Designing an antibody Fv against a DUF2442 domain-containing protein

This site on a DUF2442 domain-containing protein from Chitinophagaceae mixes exposed aromatic rings with acidic side chains and lysines. A binder has to cover the nonpolar surface without stranding the charges beside it. All structures and effects here are computed, with each outcome resting on how a predicted interface is rated rather than on measurement.

Target sequence: MNSVKEIKNKNQAINWVKDLSFNQLPKIENVAFIKDEIAFILNDGRVIYIPISWSKKLLKATISQRQNFKNNGIHVFWDDIDEIIGVKNILFGKELFL

Starting Fv: VH: QVQLTESGPGLVAPSQSLSITCTVSGFSISKNDMHWVRQPPGKGLEWLVVILPKGETDYNSALKSRLSISKDNSKSQVFLKMNSLQTDDTAMYYCARMYVRDYWGQGTTLTVSS VL: DIELTQSPATLSVTPGDSVSLSCRASQSVDLFLHWYQQKSHESPRLLIKYGTVQSSGIPSRFSGSGSGTDFTLSINSVETEDFGMYFCQQSYKYPLTFGGGTKLEIK

Predicted starting complex, target first:
Amino acid sequence: MNSVKEIKNKNQAINWVKDLSFNQLPKIENVAFIKDEIAFILNDGRVIYIPISWSKKLLKATISQRQNFKNNGIHVFWDDIDEIIGVKNILFGKELFL
Amino acid sequence: QVQLTESGPGLVAPSQSLSITCTVSGFSISKNDMHWVRQPPGKGLEWLVVILPKGETDYNSALKSRLSISKDNSKSQVFLKMNSLQTDDTAMYYCARMYVRDYWGQGTTLTVSS
Amino acid sequence: DIELTQSPATLSVTPGDSVSLSCRASQSVDLFLHWYQQKSHESPRLLIKYGTVQSSGIPSRFSGSGSGTDFTLSINSVETEDFGMYFCQQSYKYPLTFGGGTKLEIK
């Protein structure tokens, strides 16, 4: 899914998430790939691990492609493989990757 | 290679309707927001409408009574319709994907003239 | 609707000059502000997304700054291929809106 707006059309249970302002959420400080997972280091002191398999594009990517990203604190962009992961995806789950 | 191609009538009389088609290859419209944007000659860009992967839509406030968007995922086509055309609807009409990596068609010119 | 005001309307420069283009939003758009370039007879091209992030393939001389209501596109050492129109666009809230544009032209 290549749209950061995709979460607005999910079921009623995630409508509350869509209304959160990004300035109310922690920011992504860094990203690391560890074994089968992606570690997102947040500025509130947490590290959140997501299985790489949640993103078919990152799963298929080479090591070099995975490391070639840009981070603005709200989203991590992998332009070369056409993937984006936002802080709401990280915090609120897999359904937002599809 | 990604390609977006707009196809439309070119010249239309006032009060008639516009129907234009965007044909997409190189990515799936079932997984991407698709937008229409227009540009009158010598003027700026005006966002018209979006259709989301699952079919939800949002429209330019001033034009929404005259606009509709739909798509056919199996044909990889996005359709724009606009009713009650006037001469100030003369513009280049683009279909686009706008985020992560943007892709734009070359545009199709609509001239509304008697 | 969120109105985006671009200034100046026209900017006349010599290649090699460094310039800044302004976009001001009528209400906060957080970081959801993007910059497009449009050369004569071409489709728009995304330069900067989310305020500061260069799109793939964009030269490093293009950079973006700002958040909230005040945004700047900077071009360090303008090249001849940079002349054309520059538009800001917000994706914070539907309907999406573009600024009126800044024309960058040769002096």
């Amino acid at each position: 899914m290549n749209s950061v707006k995709e979460i607005k059309n999910k079921n009623q249970a995630i409508n509350w998430v869509k209304d959160l302002s990004f300035n109310q959420l922690p920011k992504i400080e860094n990203v690391a790939f560890i074994k089968d997972e992606i570690a997102f280091i947040l500025n509130d002191g947490r590290v959140i691990y997501i299985p790489i398999s949640w993103s078919k594009k990152l799963l298929k990517a080479t090591i070099s492609q995975r490391q070639n990203f840009k981070n603005n604190g709200i989203h991590v962009f992998w332009d070369d493989i056409d993937e984006i992961i936002g802080v709401k995806n990280i915090l609120f789950g897999k359904e937002l990757f599809l | 290679q990604v390609q977006l191609t707009e196809s439309g009538p070119g010249l239309v009389a006032p009060s008639q309707s516009l129907s234009i088609t965007c044909t997409v290859s190189g990515f799936s419209i079932s997984k991407n927001d698709m937008h229409w944007v227009r540009q009158p000659p010598g003027k700026g860009l005006e966002w018209l409408v979006v259709i989301l992967p699952k079919g939800e839509t949002d429209y330019n406030s001033a034009l929404k009574s005259r606009l509709s968007i739909s798509k056919d995922n199996s044909k990889s086509q996005v359709f724009l319709k606009m009713n009650s055309l006037q001469t100030d609807d003369t513009a280049m009409y683009y279909c686009a994907r706008m985020y992560v990596r943007d892709y734009w068609g070359q545009g199709t010119t609509l001239t509304v003239s008697s | 609707d969120i109105e985006l005001t671009q200034s100046p309307a026209t900017l006349s420069v010599t290649p090699g000059d460094s310039v800044s283009l302004s976009c001001r939003a009528s209400q906060s758009v957080d970081l959801f502000l993007h910059w497009y370039q449009q050369k004569s007879h071409e489709s728009p091209r995304l330069l900067i997304k989310y305020g500061t992030v260069q799109s793939s393939g964009i030269p490093s001389r293009f950079s973006g700054s700002g958040s909230g209501t005040d945004f700047t596109l900077s071009i360090n050492s303008v090249e001849t291929e940079d002349f054309g129109m520059y538009f800001c666009q917000q994706s914070y809230k539907y309907p999406l809106t573009f600024g009126g544009g800044t024309k960058l032209e040769i002096k």

Numbering is sequential along each chain. Binder residues are marked heavy or light, and unmarked residues belong to the target.

At the start, heavy CDR-H3 lies against Asp79, Asp82, Glu83 and Ile84, while the light chain covers Phe22, Ile74, His75 and Phe77. This design is the first running best.

The first candidate is heavy Pro53→Glu/light Thr52→Asp/light Tyr92→Asn. Of the old residues, only light Thr52 reaches the target, grazing Asn72. The candidate underperforms in silico by a wide margin and has no reliable pose. Added negative charge may suit this partly acidic site poorly, but the contacts offer no explanation.

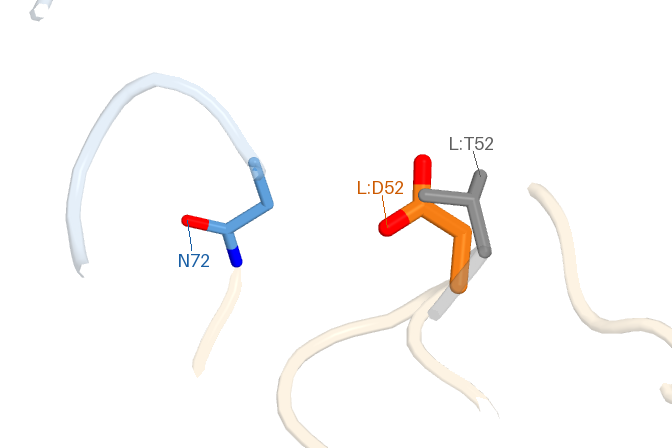
Light Thr52→Asp near Asn72, with the old side chain gray, the new one orange and target residues blue. These views use one predicted model apiece and draw its polar contacts as dashes; some don't hold up in repeat predictions, and the text doesn't count them.

In heavy Arg101→Lys/light Asp30→Tyr, the arginine of CDR-H3 rests on Asp79 and the aspartate of CDR-L1 brushes Ser21 and Phe22. The pair underperforms. The model cannot place the binder with confidence, so the cause stays open.

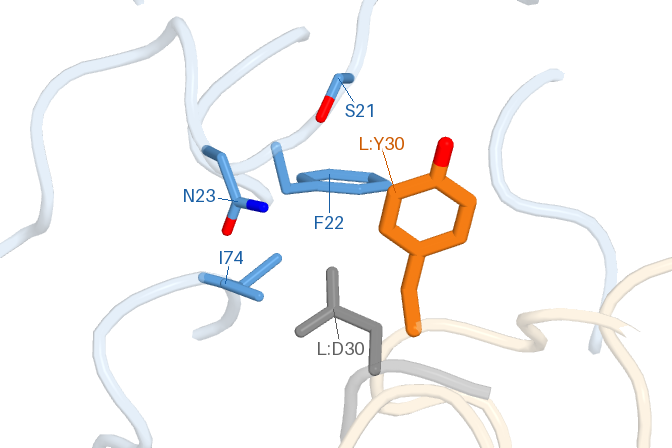
Light Asp30→Tyr with Ser21, Phe22, Asn23 and Ile74.

Light Tyr50→Gln/Val53→Thr/Tyr92→Leu alters CDR-L2, where the tyrosine covers His75 and Phe77 and the valine meets Lys70, Asn72 and Phe77; light Tyr92 has no steady partner. This candidate also underperforms, without a dependable pose. Polar replacements plausibly make a poorer cover for Phe77.

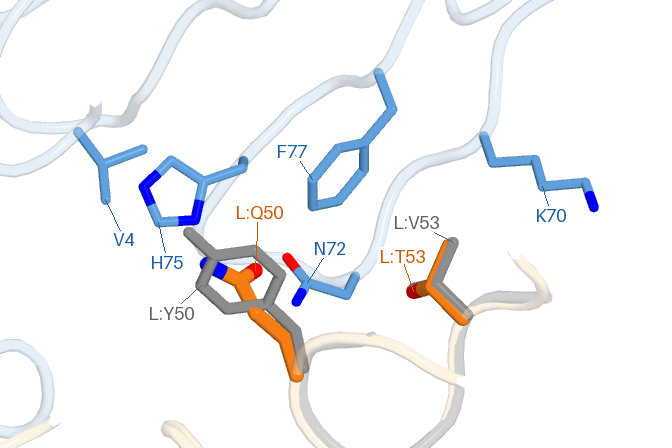
Light Tyr50→Gln/Val53→Thr laid onto the earlier pose, with Lys70, Asn72, His75 and Phe77.

Heavy Asp33→Asn/Tyr99→Lys changes CDR-H1 and CDR-H3 residues that lack steady contacts. It outperforms in silico and becomes the running best. The pose shifts, heavy Asn33 stays free, and heavy Lys99 sits near the like-charged Lys57. These contacts do not explain the gain, though a more positive heavy chain may suit the acidic patch.

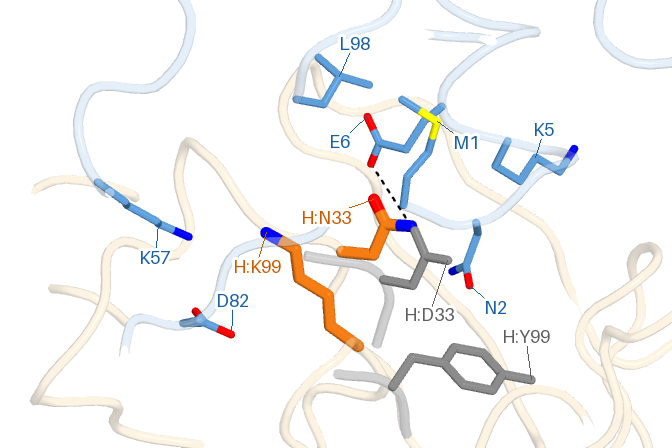
Heavy Tyr99→Lys/Asp33→Asn with target residues including Lys57 and Asp82.

Next comes heavy Pro53→Ala/heavy Asp58→His/light Val29→Ile/light Asp30→Tyr, where the only existing contact is light Asp30 skimming Phe22. It runs about level with the running best and is set aside. Light Tyr30 hydrogen-bonds to Ser21 and lies against Ser21, Phe22 and Asn23, while the others stay unengaged. Extra contact does not guarantee a gain.

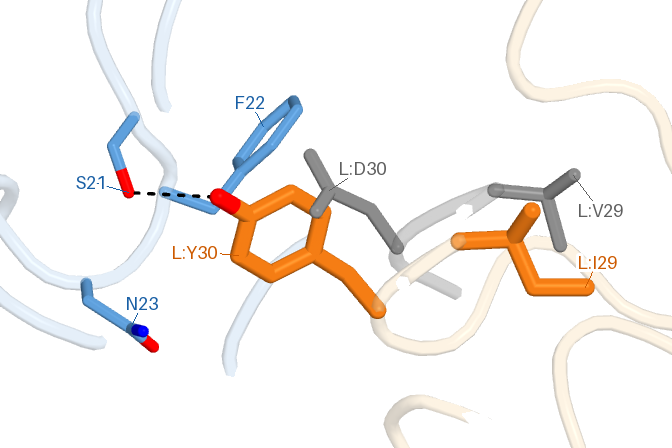
Light Asp30→Tyr/Val29→Ile with Ser21, Phe22 and Asn23.

Light Lys49→Val/Tyr94→Ala replaces a framework lysine that leans on Phe77 and forms a salt bridge with Asp79, plus a CDR-L3 tyrosine with no steady contact. The result underperforms badly, and its pose is uncertain. Valine has neither the reach nor the charge of lysine, which is the likely cost.

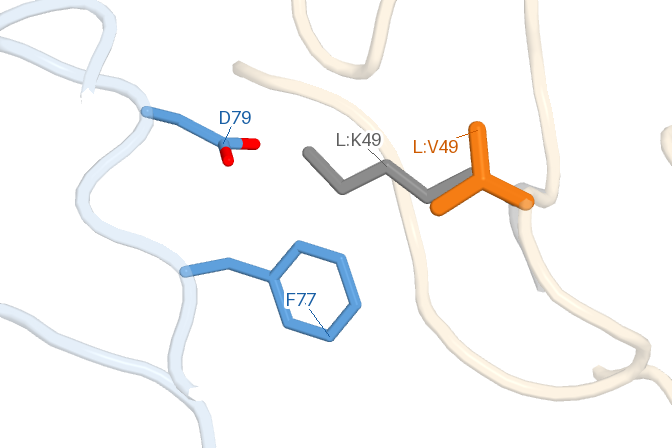
Light Lys49→Val laid onto the earlier pose, with Phe77 and Asp79.

Heavy Lys31→Glu/heavy Arg97→Tyr/light Asp30→Tyr/light Val53→Phe spans the site. Beforehand, heavy Lys31 sits near the like-charged Lys56, heavy Arg97 pairs with Asp82, light Asp30 grazes Phe22, and light Val53 meets Lys70, Asn72 and Phe77. The combination outperforms in silico and is carried forward.

Heavy Glu31 now forms a salt bridge with Lys56, and heavy Tyr97 hydrogen-bonds to Lys57 and Asp82. Light Tyr30 bonds to Ser21 and covers Phe22, while light Phe53 keeps the valine's partners. In the shifted pose, heavy Lys99 pairs with Glu83 and heavy Lys54 with Glu95. Light Lys49 leaves Phe77, and light Gln54 and Ser56 lose backbone hydrogen bonds. Better charge matching and aromatic coverage probably help, but no substitution can be credited alone.

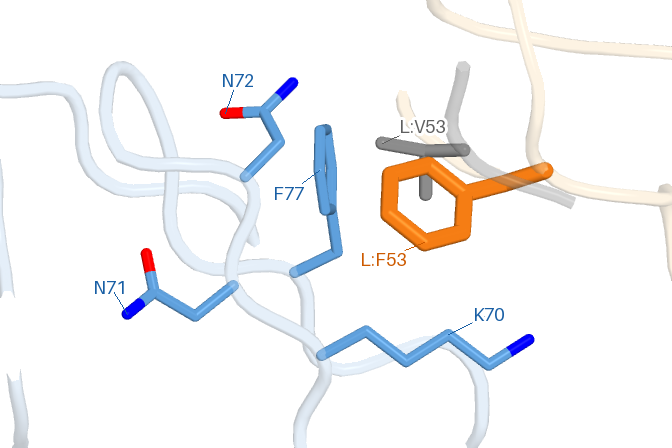
Light Val53→Phe with Lys70, Asn71, Asn72 and Phe77.

Heavy Glu31→Tyr/Pro53→Gly replaces the partner of Lys56 and a CDR-H2 proline with no steady contact. Performance is essentially unchanged, and the running best stays. The tyrosine only brushes Lys56 and the glycine finds no partner, suggesting that this salt bridge is dispensable.

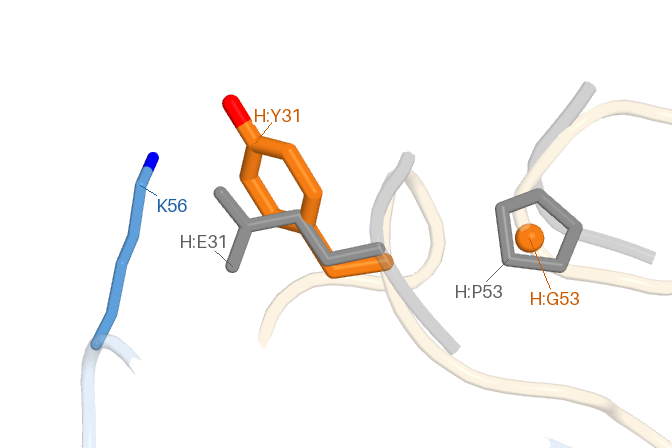
Heavy Glu31→Tyr/Pro53→Gly with Lys56.

For light Tyr30→His/Ser91→His, the tyrosine starts on Ser21 and Phe22, and the serine has no steady partner. The candidate underperforms. Light His30 keeps Phe22 but loses the Ser21 hydrogen bond, perhaps because it is shorter. Light His91 stays unengaged, and new contact between heavy Val100 and Phe77 does not compensate.

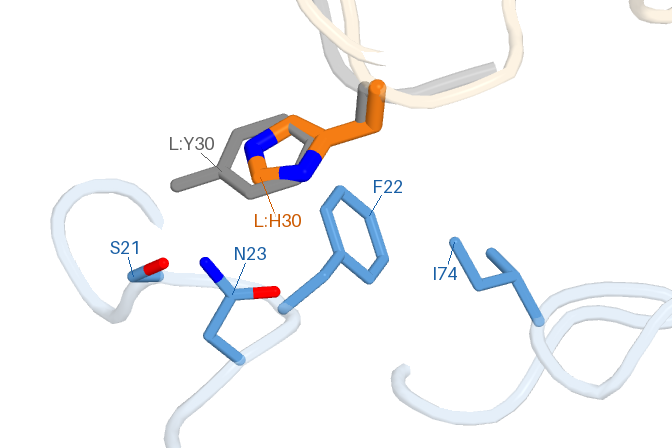
Light Tyr30→His with Ser21, Phe22, Asn23 and Ile74.

Heavy Arg101→Lys/light Ser55→Asp changes an uninvolved CDR-L2 serine and an arginine that now bonds to the backbone of Asp79, lies against Asp82 and makes a backbone hydrogen bond there. Outperforming in silico, it becomes the running best. The lysine keeps those contacts, light Asp55 approaches the like-charged Asp79, and heavy Lys54 loses Glu95, so the contacts leave the gain unexplained. Heavy Lys101 and light Tyr30, which underperformed together earlier, now coexist, so context appears to matter.

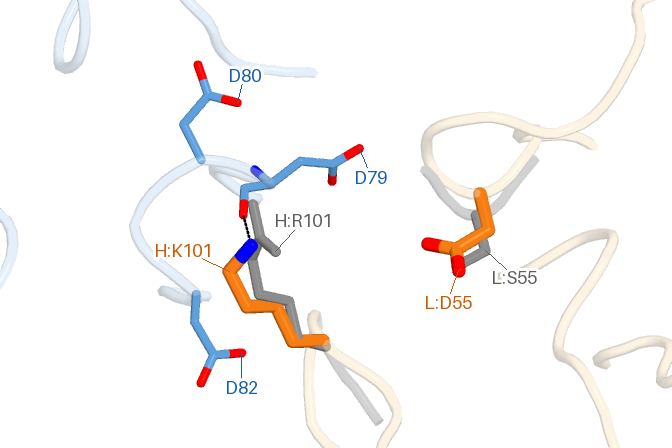
Heavy Arg101→Lys/light Ser55→Asp with Asp79, Asp80 and Asp82.

With light Tyr30→Phe/Lys49→Met/Gln54→Glu, the old residues respectively hold Ser21 and Phe22, pair with Asp79, and graze Lys70. The candidate underperforms sharply. Light Phe30 keeps only Phe22, light Met49 scarcely reaches Asp79, light Glu54 still grazes Lys70, and heavy Val100 loses Glu83. Similar shapes seem insufficient without the hydroxyl and the positive charge.

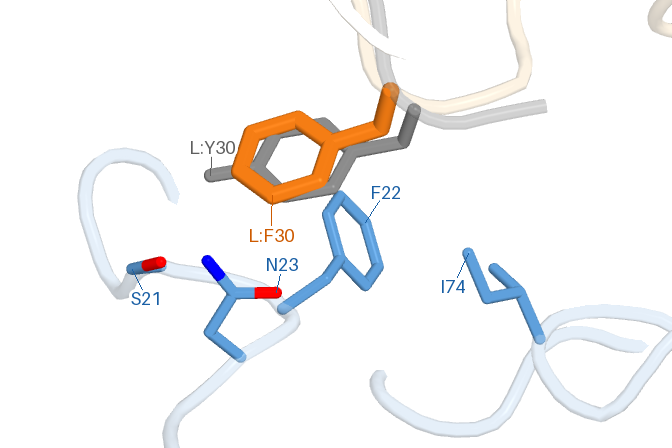
Light Tyr30→Phe with Ser21, Phe22, Asn23 and Ile74.

Light Tyr30→Arg/Tyr92→Lys exchanges rings that both now rest on Phe22, the first also bonding to Ser21. It underperforms by a large margin, with no trustworthy pose. Flexible cations are probably poor replacements for an aromatic cradle here.

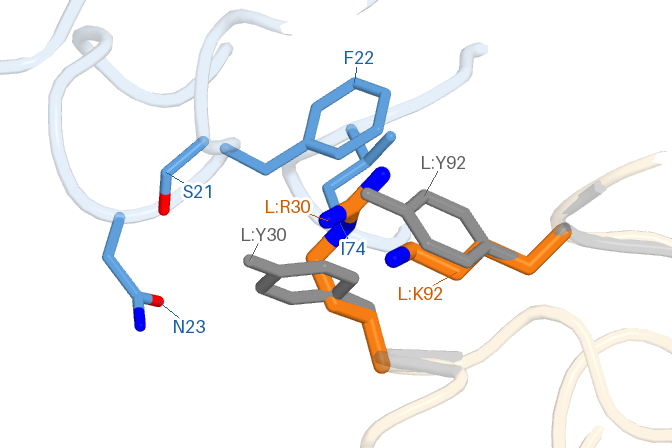
Light Tyr30→Arg/Tyr92→Lys laid onto the earlier pose, with Ser21, Phe22, Asn23 and Ile74.

Heavy Tyr97→Glu/light Tyr50→Ser/light Tyr92→Arg replaces tyrosines that respectively bond to Asp82, cover Phe77 and Ile84, and meet Phe22. This one underperforms severely, and the pose moves. Heavy Glu97 faces Asp82, light Arg92 keeps Phe22 but nears Lys88, and light Ser50 only skims Asn72 and Phe77. Repulsion and lost packing likely add up.

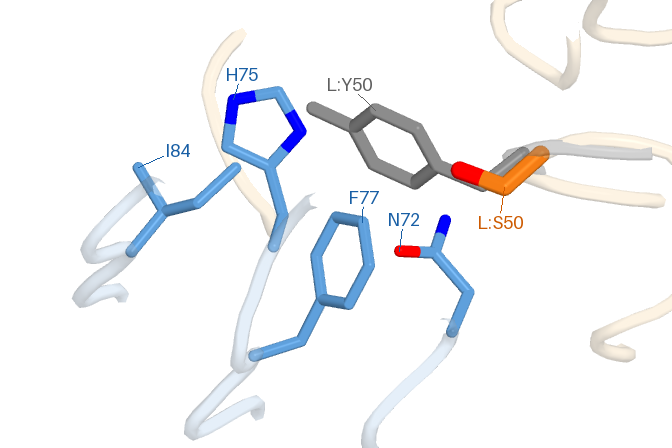
Light Tyr50→Ser with Asn72, His75, Phe77 and Ile84.

The following candidate is heavy Lys99→Tyr/light Phe32→Ile/light Tyr50→Thr. The lysine pairs with Glu83 and contacts Asp82 and Ile84 near Lys57; the phenylalanine touches Phe22, Ile74 and His75; the tyrosine covers Phe77 and Ile84. It underperforms in silico. In a shifted pose, heavy Tyr99 trades the salt bridge for a hydrogen bond and light Ile32 loses Ile74. Light Thr50 bonds to Asn72 but loses Ile84. The smaller light-chain residues may leave the surface underfilled.

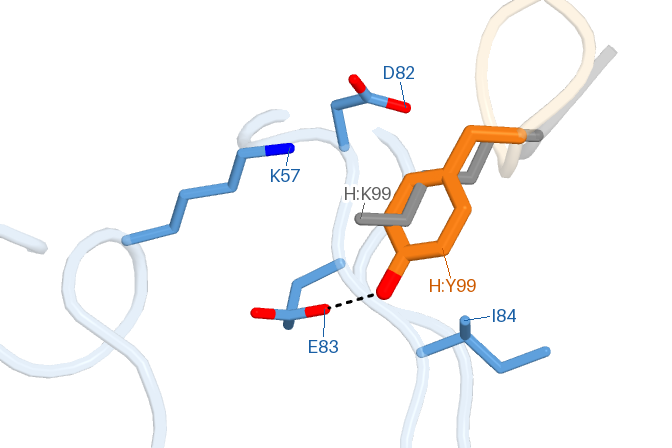
Heavy Lys99→Tyr with Lys57, Asp82, Glu83 and Ile84.

Heavy Tyr97→Phe/heavy Lys101→Phe/light Tyr30→Pro/light Tyr50→His alters the heavy-chain contacts with Asp79 and Asp82 and the light-chain contacts with Ser21, Phe22, Phe77 and Ile84. It greatly underperforms and yields no reliable pose. Removing polar partners for the acidic patch and for Ser21 together is a plausible cause.

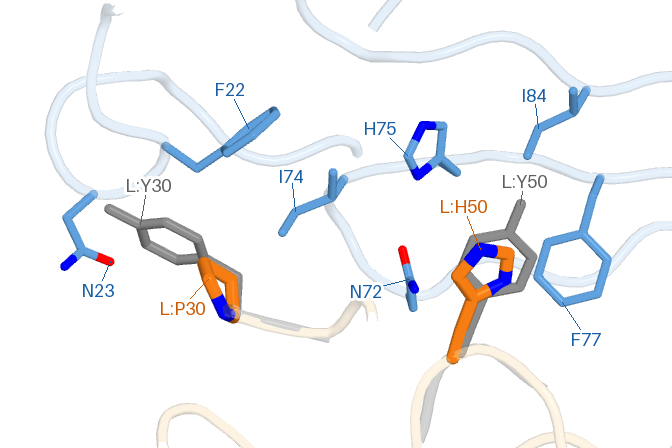
Light Tyr50→His/Tyr30→Pro laid onto the earlier pose, with target residues including Phe22, His75, Phe77 and Ile84.

Heavy Tyr97→Asn/Lys101→Thr is confined to CDR-H3, where both old residues engage Asp82 and the lysine also bonds to the Asp79 backbone. Again the candidate underperforms by far, with an unresolved pose. Both replacements can hydrogen-bond, so reach or positive charge may matter beyond polarity.

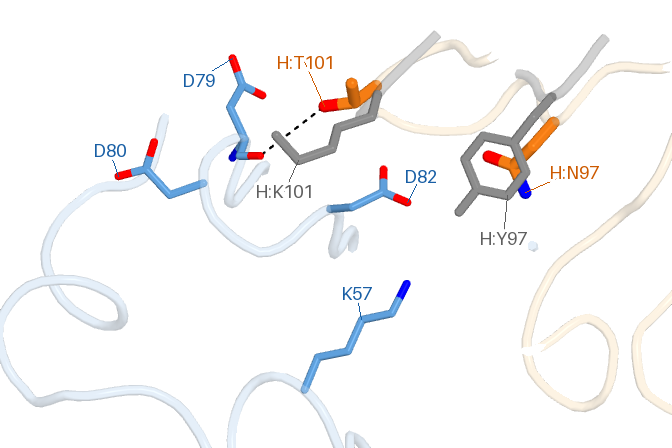
Heavy Lys101→Thr/Tyr97→Asn with Lys57, Asp79, Asp80 and Asp82.

Heavy Glu56→Gln/light Leu33→Phe/light Thr52→Pro changes residues in CDR-H2, CDR-L1 and CDR-L2 with no steady target contact. It outperforms in silico and takes over as the running best. The new residues also stay off the target, but light Tyr50 gains a backbone hydrogen bond to Asn72. The effect may be indirect, perhaps through the shape of the light-chain loops.

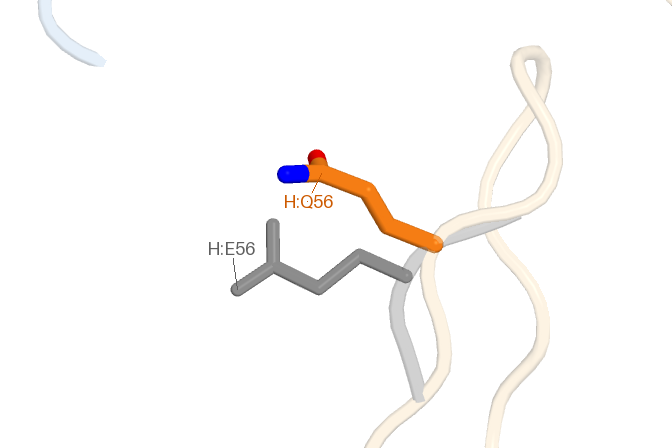
Heavy Glu56→Gln, with no target residue close enough to draw.

In heavy Lys99→His/heavy Lys101→Arg/light Phe53→Val, heavy Lys99 starts paired with Glu83, both lysines contact Asp82, and the phenylalanine spans Lys70, Asn71, Asn72 and Phe77. The candidate underperforms. Heavy His99 bonds to Asp82 but loses Glu83, heavy Arg101 moves to Asp79, and light Val53 loses Asn71. The shifted pose brings CDR-H1 to Ile7 and Lys8, while light Phe32, Lys49 and Tyr92 lose Ile74, Phe77 and Phe22 respectively. Peripheral hydrogen bonds apparently do not repay lost central contacts.

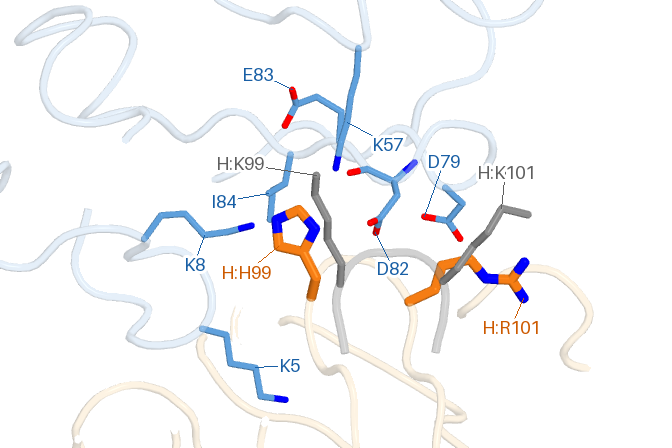
Heavy Lys99→His/Lys101→Arg with target residues including Asp79, Asp82, Glu83 and Ile84.

The overall best is the design completed by heavy Glu56→Gln/light Leu33→Phe/light Thr52→Pro. It far outperforms the start in silico and has a confidently predicted interface. It also carries heavy Glu31, Asn33, Tyr97, Lys99 and Lys101, and light Tyr30, Phe53 and Asp55.

Final Fv: VH: QVQLTESGPGLVAPSQSLSITCTVSGFSISENNMHWVRQPPGKGLEWLVVILPKGQTDYNSALKSRLSISKDNSKSQVFLKMNSLQTDDTAMYYCAYMKVKDYWGQGTTLTVSS VL: DIELTQSPATLSVTPGDSVSLSCRASQSVYLFFHWYQQKSHESPRLLIKYGPFQDSGIPSRFSGSGSGTDFTLSINSVETEDFGMYFCQQSYKYPLTFGGGTKLEIK

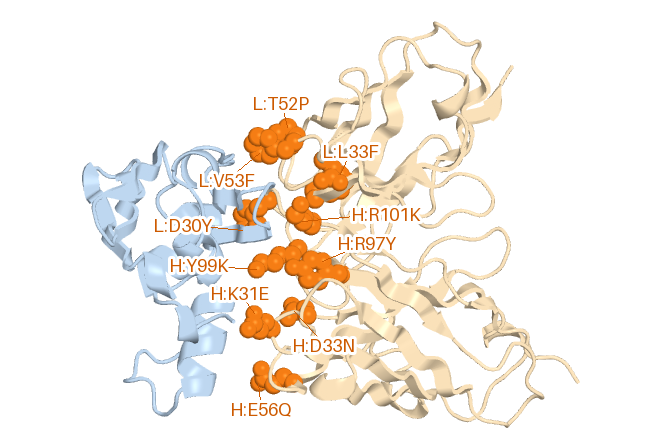
The final complex, with the target pale blue, the binder pale orange and side chains that differ from the start as orange spheres.

The predictions favor aromatic cover from the light chain: light Tyr30, Phe32 and Tyr92 around Phe22, and light Tyr50 and Phe53 over Phe77, with a hydroxyl at light 30 for Ser21. At the acidic patch, they favor long cations at light 49 for Asp79 and heavy 99 for Glu83, with heavy Tyr97, Val100 and Lys101 gathered around Asp82. Heavy Glu31 complements Lys56 but appears optional. They disfavor smaller residues at light 50, cations in place of the rings around Phe22, an uncharged light 49, and acidic or short side chains at heavy 97. Because every candidate combines substitutions, these preferences remain inferences from the modelled complexes.